CopZ from Thermonema is a copper chaperone. The site considered here spans a cysteine-bearing loop, the start of the following helix and the surface around them.

Target sequence: MLKNQICLLLLGLLHIGGYAQQIKRVELGIDGLTCSQCMRSVEIALRKQPGVEAVRVDLQATTAYVETNERLQLPLLKHAVEQAGFSVRSVALFFASPLSITSCMKQGGGCLVWLQEEENTAACQKVYVAGRTILSKRAYKQWARRHLLPAQACADCLSNVWYVSKAPYDETAVK

Starting minibinder, 74 residues: NSIEELVEEFFRSPDVRNFYMNEPELRESLIRILRLVKQGRITRRQIINSLRMMGVESREHMRLFMRIVRRALD

Predicted starting complex, target first:
């Protein structure tokens, strides 16, 4: 509830400023979180990264909740988690405005394409993204074996292509 | 046999009990590690990292717990 209200307020304010399609929040599923100290280590590592405004880590959900701005580089978040000794299991994004990707959108240090042909999303709708540079090697390999990848439209984003879905990973497995 | 019983093997050593007497969260964290081991969701490097973060840095204590990890996979 509060998350949706915050995004709606930002959307109204940002129509003036031209902040369309900016990533405002990231949810990182993290494997290896076993203790309070582990949680704090990840929190500290993420807070050091560009474009990170706030971090909260939930040990039971094994999830980091990250508020972000336009300087965000998602691959640096993956790197920070790995340097702290953990791994990224999943990534979800929230955009400040309705998400519209016609072929390829550059944002957050990579390139977004729809996993399946999709219409636009509502503002602040959670979307799930998978990519070699933002998931752990194991998580990406498991995801990639279960999905048919669309023809590549992002010629200059080779390894930094991220596949976007409105549904969680398990619901998008169509192989 | 149970994850809790395996964790208590770690604390069977008097040296371990004495060294970690002021670490009240340690048992729960070791239980979490073993659950993740059984689920295949934690690597050996991550186990060692977690142990260090919880103050388990003794080579002897790490070796003891890694034996317990191996038994959790049996």
């Amino acid at each position: 509830m509060l998350k949706n209200q915050i995004c709606l307020l930002l959307l109204g304010l940002l129509h003036i400023g031209g902040y369309a399609q900016q990533i405002k929040r990231v949810e990182l599923g993290i494997d290896g979180l076993t203790c309070s100290q582990c949680m704090r280590s990840v929190e500290i590592a993420l807070r050091k990264q560009p474009g990170v405004e706030a971090v909260r880590v939930d040990l039971q959900a094994t999830t980091a909740y990250v508020e972000t701005n336009e300087r965000l580089q998602l691959p640096l978040l993956k790197h920070a988690v790995e340097q702290a000794g953990f791994s990224v299991r999943s990534v979800a994004l929230f955009f400040a405005s309705p998400l519209s990707i016609t072929s390829c959108m550059k944002q957050g240090g990579g390139c977004l394409v729809w996993l399946q042909e999709e219409e636009n999303t509502a503002a602040c709708q959670k979307v799930y993204v998978a990519g070699r540079t933002i998931l752990s090697k194991r998580a990406y390999k498991q995801w990639a074996r279960r999905h048919l990848l669309p023809a590549q439209a992002c010629a200059d984003c080779l390894s930094n292509v991220w596949y976007v879905s409105k549904a969680p990973y398990d619901e998008t497995a169509v192989k | 046999n149970s994850i809790e019983e395996l964790v208590e093997e770690f604390f069977r050593s008097p040296d371990v009990r004495n060294f970690y007497m002021n670490e009240p969260e340690l048992r729960e964290s070791l239980i979490r590690i073993l659950r993740l081991v059984k689920q295949g969701r934690i690597t050996r490097r991550q186990i060692i990292n977690s142990l260090r973060m919880m103050g388990v840095e003794s080579r002897e204590h790490m070796r003891l717990f890694m034996r317990i990890v191996r038994r959790a996979l049996d």

The binder's second and third helices and their connecting loop cover CopZ D31 to C38, reaching toward CopZ L59, F86 and R138. All structures and outcomes are computed, not measured. Each trial mutates the template, meaning the best binder so far. Target residues are labelled CopZ, and all others belong to the binder.

## Trial 1

R32→K, R41→T and Q46→R alter three contacts: R32 lies against CopZ T34 and L59, R41 forms a salt bridge with CopZ D31, and Q46 hydrogen-bonds to CopZ S87. We'd expect this variant to bind more weakly than the template. It has no reliable pose, so the cause is unresolved.

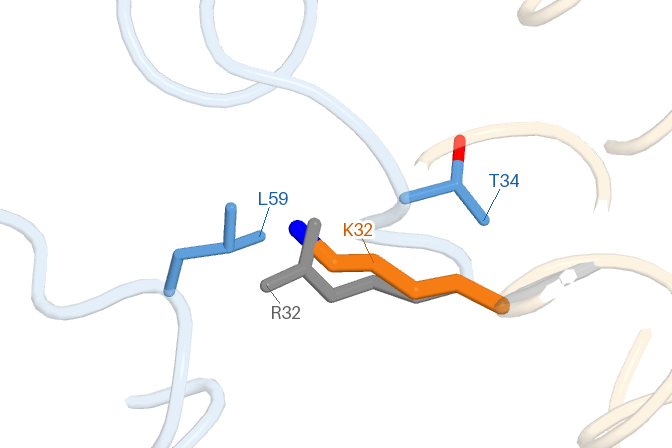
R32→K overlaid on the template's pose, with the old side chain gray, the new orange, and CopZ T34 and L59 blue. In every panel, a dashed line is a polar contact in that particular model; the text goes by what most predictions agree on, which may be fewer bonds.

## Trial 2

R32→D reverses the charge beside CopZ T34 and L59, while R41→Y removes the charge facing CopZ D31. The interface is predicted to weaken. The pose is uncertain, but aspartate may lack arginine's reach, and tyrosine cannot form the salt bridge.

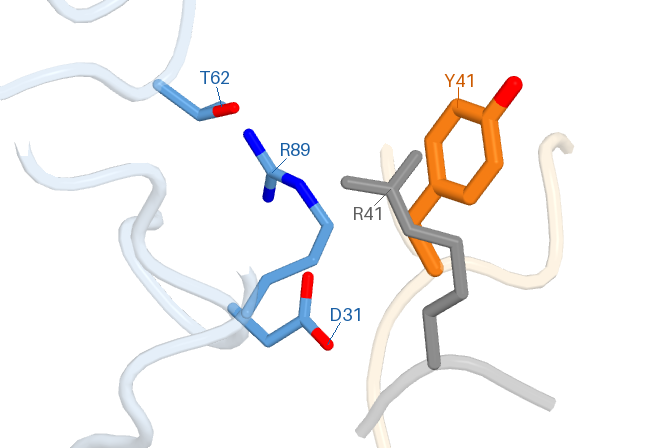
R41→Y beside CopZ D31, T62 and R89.

## Trial 3

L36→R, Q46→M and S50→K replace a leucine grazing CopZ L33 and T34 and the hydrogen-bond partners of CopZ S87 and T34. The expected effect is weaker binding. No dependable pose emerges; long, charged side chains may fit poorly around CopZ T34.

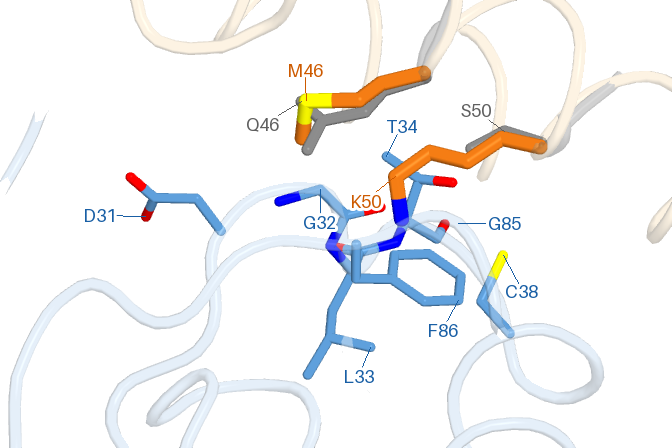
Q46→M and S50→K overlaid on the template's pose, near CopZ G32, T34 and C38.

## Trial 4

Q46→H, N49→Y and M53→H put rings on helix 3. Q46 bonds to CopZ S87, N49 skims CopZ A84 to F86, and M53 rests on CopZ Q37, C38 and F86. We'd expect weaker binding than the template's. Placement is uncertain, though rigid rings may fit less readily than the flexible originals.

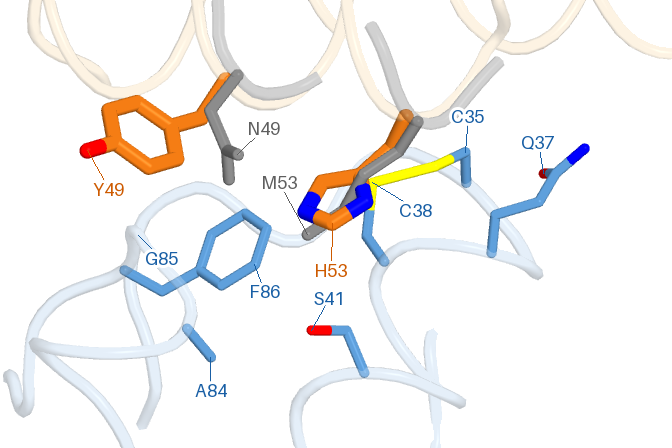
M53→H and N49→Y near CopZ Q37, C38 and F86.

## Trial 5

L36→M, G40→Q and S50→A change the lightly touching leucine, a loop glycine whose backbone bonds to CopZ R138, and the serine bonded to CopZ T34. The modelled interface becomes neither stronger nor weaker, so the template stays. M36 meets CopZ G32 and T34, and Q40 adds a hydrogen bond to CopZ R138, perhaps offsetting the lost serine bond.

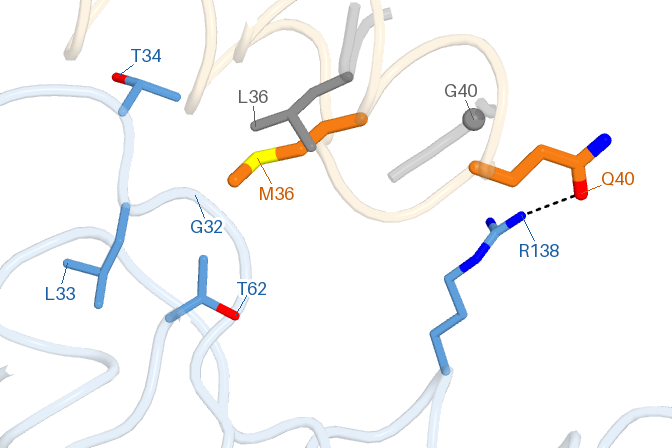
L36→M and G40→Q with CopZ G32, T34 and R138.

## Trial 6

E25→Y replaces a helix 2 residue bonded to CopZ S36, and M53→L shortens the side chain covering CopZ Q37, C38 and F86. Predicted binding is about the same, and neither mutation is kept. Y25 makes no lasting contact, while L53 retains CopZ C38 and F86, suggesting that the lost contacts contribute little.

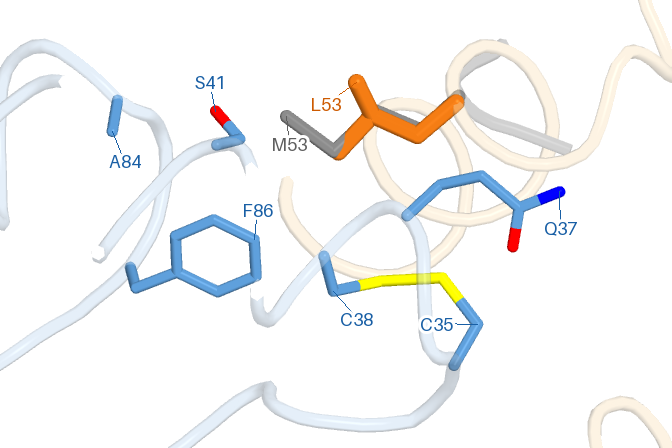
M53→L beside CopZ Q37, C38 and F86.

## Trial 7

R32→L and L36→V shorten two helix 2 side chains near CopZ T34, and R41→G removes the partner of CopZ D31. We'd expect binding to fall below the template's. No pose is trustworthy, but lost packing and a looser loop are plausible causes.

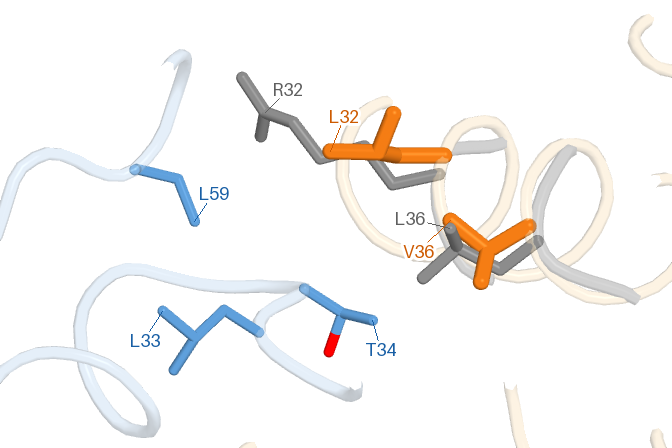
R32→L and L36→V overlaid on the template's pose, near CopZ L33, T34 and L59.

## Trial 8

Y20→K changes a loop residue without steady target contact, and G40→A adds a methyl group where the backbone bonds to CopZ R138. The interface is predicted to strengthen, and both mutations enter the template. K20 makes no lasting contact and A40 only brushes CopZ R138, so contacts do not explain the gain. Alanine may stiffen the loop.

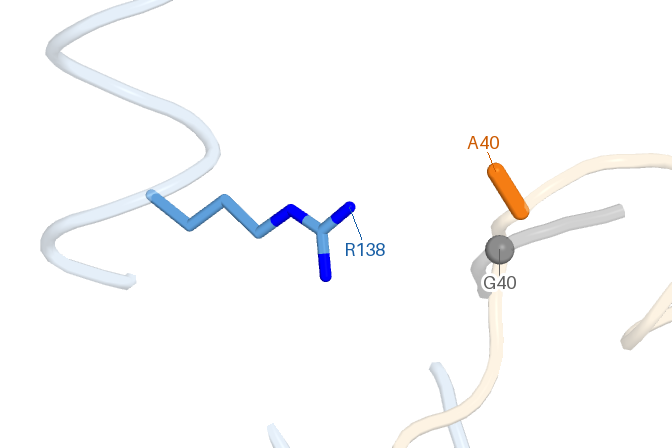
G40→A beside CopZ R138.

## Trial 9

R32→Y, I42→L and N49→T alter, respectively, packing against CopZ T34 and L59, a loop contact with CopZ G32, and a glancing contact around CopZ G85. The expected effect is much weaker binding. The pose is unresolved; altered shapes at positions 32 and 42 may spoil the fit.

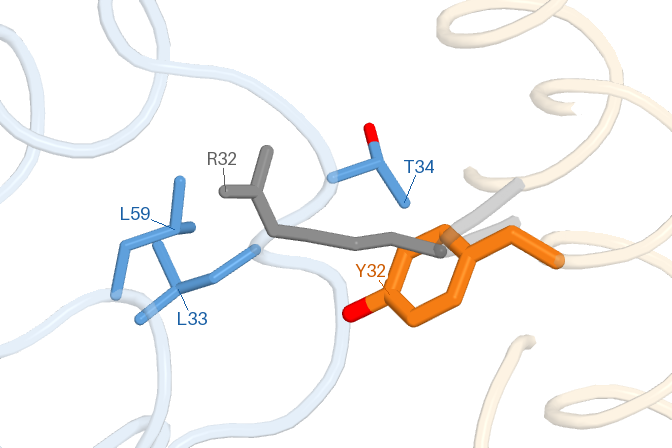
R32→Y near CopZ L33, T34 and L59.

## Trial 10

L36→A trims the leucine grazing CopZ L33 and T34, while D74→Q changes the terminal residue, which has no steady target contact. We'd expect far stronger binding, and this variant becomes the template. Neither new residue holds a contact, but R41 trades its salt bridge for a backbone-to-backbone hydrogen bond with CopZ G32. Less bulk at position 36 may let the chains settle closer, although neither mutation is tested alone.

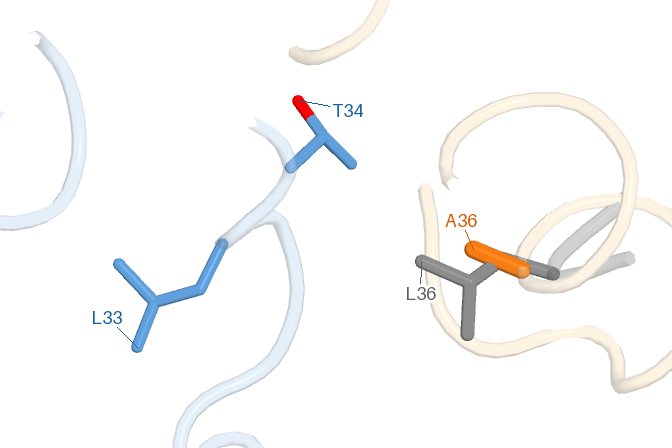
L36→A beside CopZ L33 and T34.

## Trial 11

A40→E, R41→M and I42→P rewrite the connecting loop. In this template, the A40 backbone bonds to CopZ R138, R41 lies against CopZ D31 and R89, and both R41 and I42 engage CopZ G32. The modelled interface becomes far weaker, with no reliable pose. Proline may distort a loop that binds through its backbone.

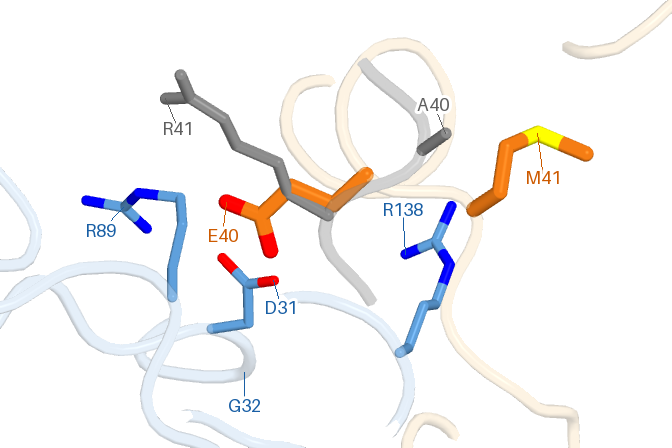
R41→M and A40→E overlaid on the template's pose, near CopZ D31, R89 and R138.

## Trial 12

R32→Q shortens the side chain against CopZ T34 and L59, and S50→W replaces the serine bonded to CopZ T34. Binding is expected to get much weaker. The new contacts are uncertain, but tryptophan may be too large for this close approach.

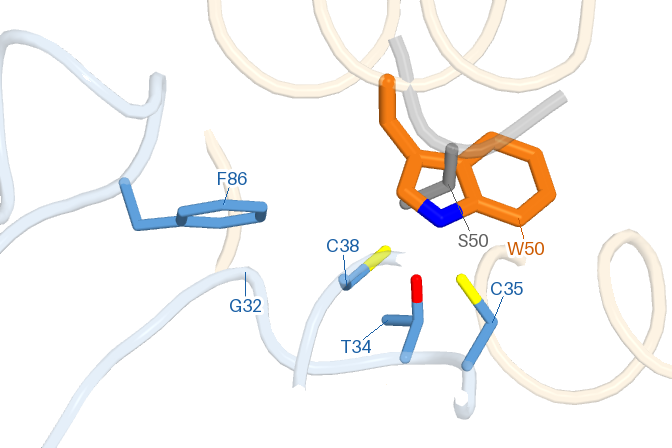
S50→W near CopZ T34, C35 and C38.

## Trial 13

I33→K, A40→K and Q46→N affect a helix 2 contact with CopZ T34, the residue bonded to CopZ R138, and the glutamine reaching CopZ G32 and S87. We'd expect far weaker binding than the template's. With no dependable pose, we can only suspect that K33 buries a charge, K40 repels CopZ R138, or N46 falls short.

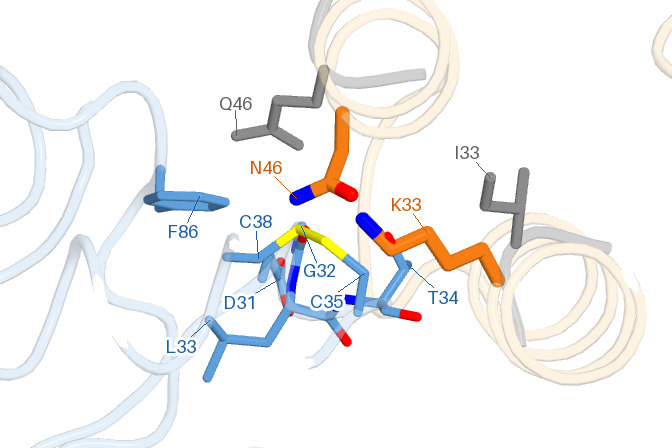
Q46→N and I33→K overlaid on the template's pose, near CopZ G32 and T34.

## Trial 14

N22→P, N49→H and S50→T change a loop residue without steady contact, the asparagine skimming CopZ A84 to F86, and the serine bonded to CopZ T34. The interface is predicted to strengthen, and all three enter the template. H49 bonds to the CopZ A84 backbone and covers CopZ G85 and F86, while M53 leaves CopZ F86. T50 gives up the serine's bond and nestles against CopZ C35 and C38. Broader packing may explain the gain.

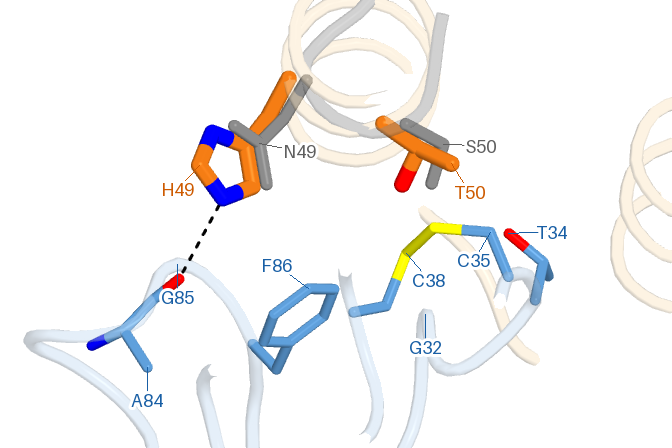
S50→T and N49→H with CopZ C35, C38, A84 and F86.

## Trial 15

V56→I and E57→T alter loop residues with no lasting target contact. Predicted binding is essentially unchanged, so the template stays. The replacements also remain off the interface, which probably explains their small effect.

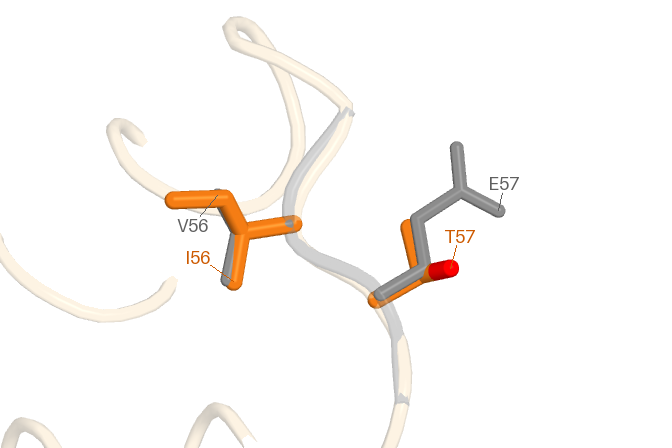
V56→I and E57→T, with no CopZ residue close enough to draw.

## What CopZ wants from a binder

The best design comes from trial 14 and is predicted to bind far better than the start. It carries Y20→K, N22→P, L36→A, G40→A, N49→H, S50→T and D74→Q.

Final sequence: NSIEELVEEFFRSPDVRNFKMPEPELRESLIRILRAVKQARITRRQIIHTLRMMGVESREHMRLFMRIVRRALQ

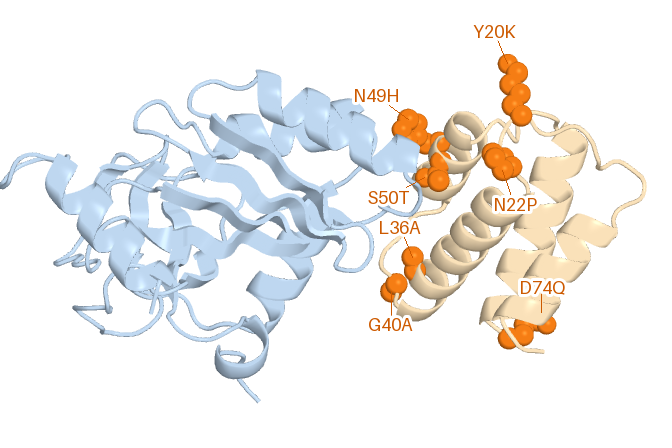
The final complex, with CopZ pale blue, the binder pale orange and the mutated side chains as orange spheres.

The predictions favor a close fit around CopZ G32 to C38. On helix 2, long R32 and hydrophobic I33 cover CopZ T34, with a small alanine at 36. In the loop, A40 and R41 bond through their backbones to CopZ R138 and G32, while I42 adds packing. Helix 3 offers glutamine at 46 to reach CopZ S87, histidine at 49 over CopZ G85 and F86, and compact threonine at 50, which joins M53 and M54 against the CopZ cysteines.

The predictions disfavor long or bulky residues at 50, positive charge at 33 or 36, and replacing R32, R41, I42 or Q46. Every trial combines mutations, so these preferences are inferences from groups of changes.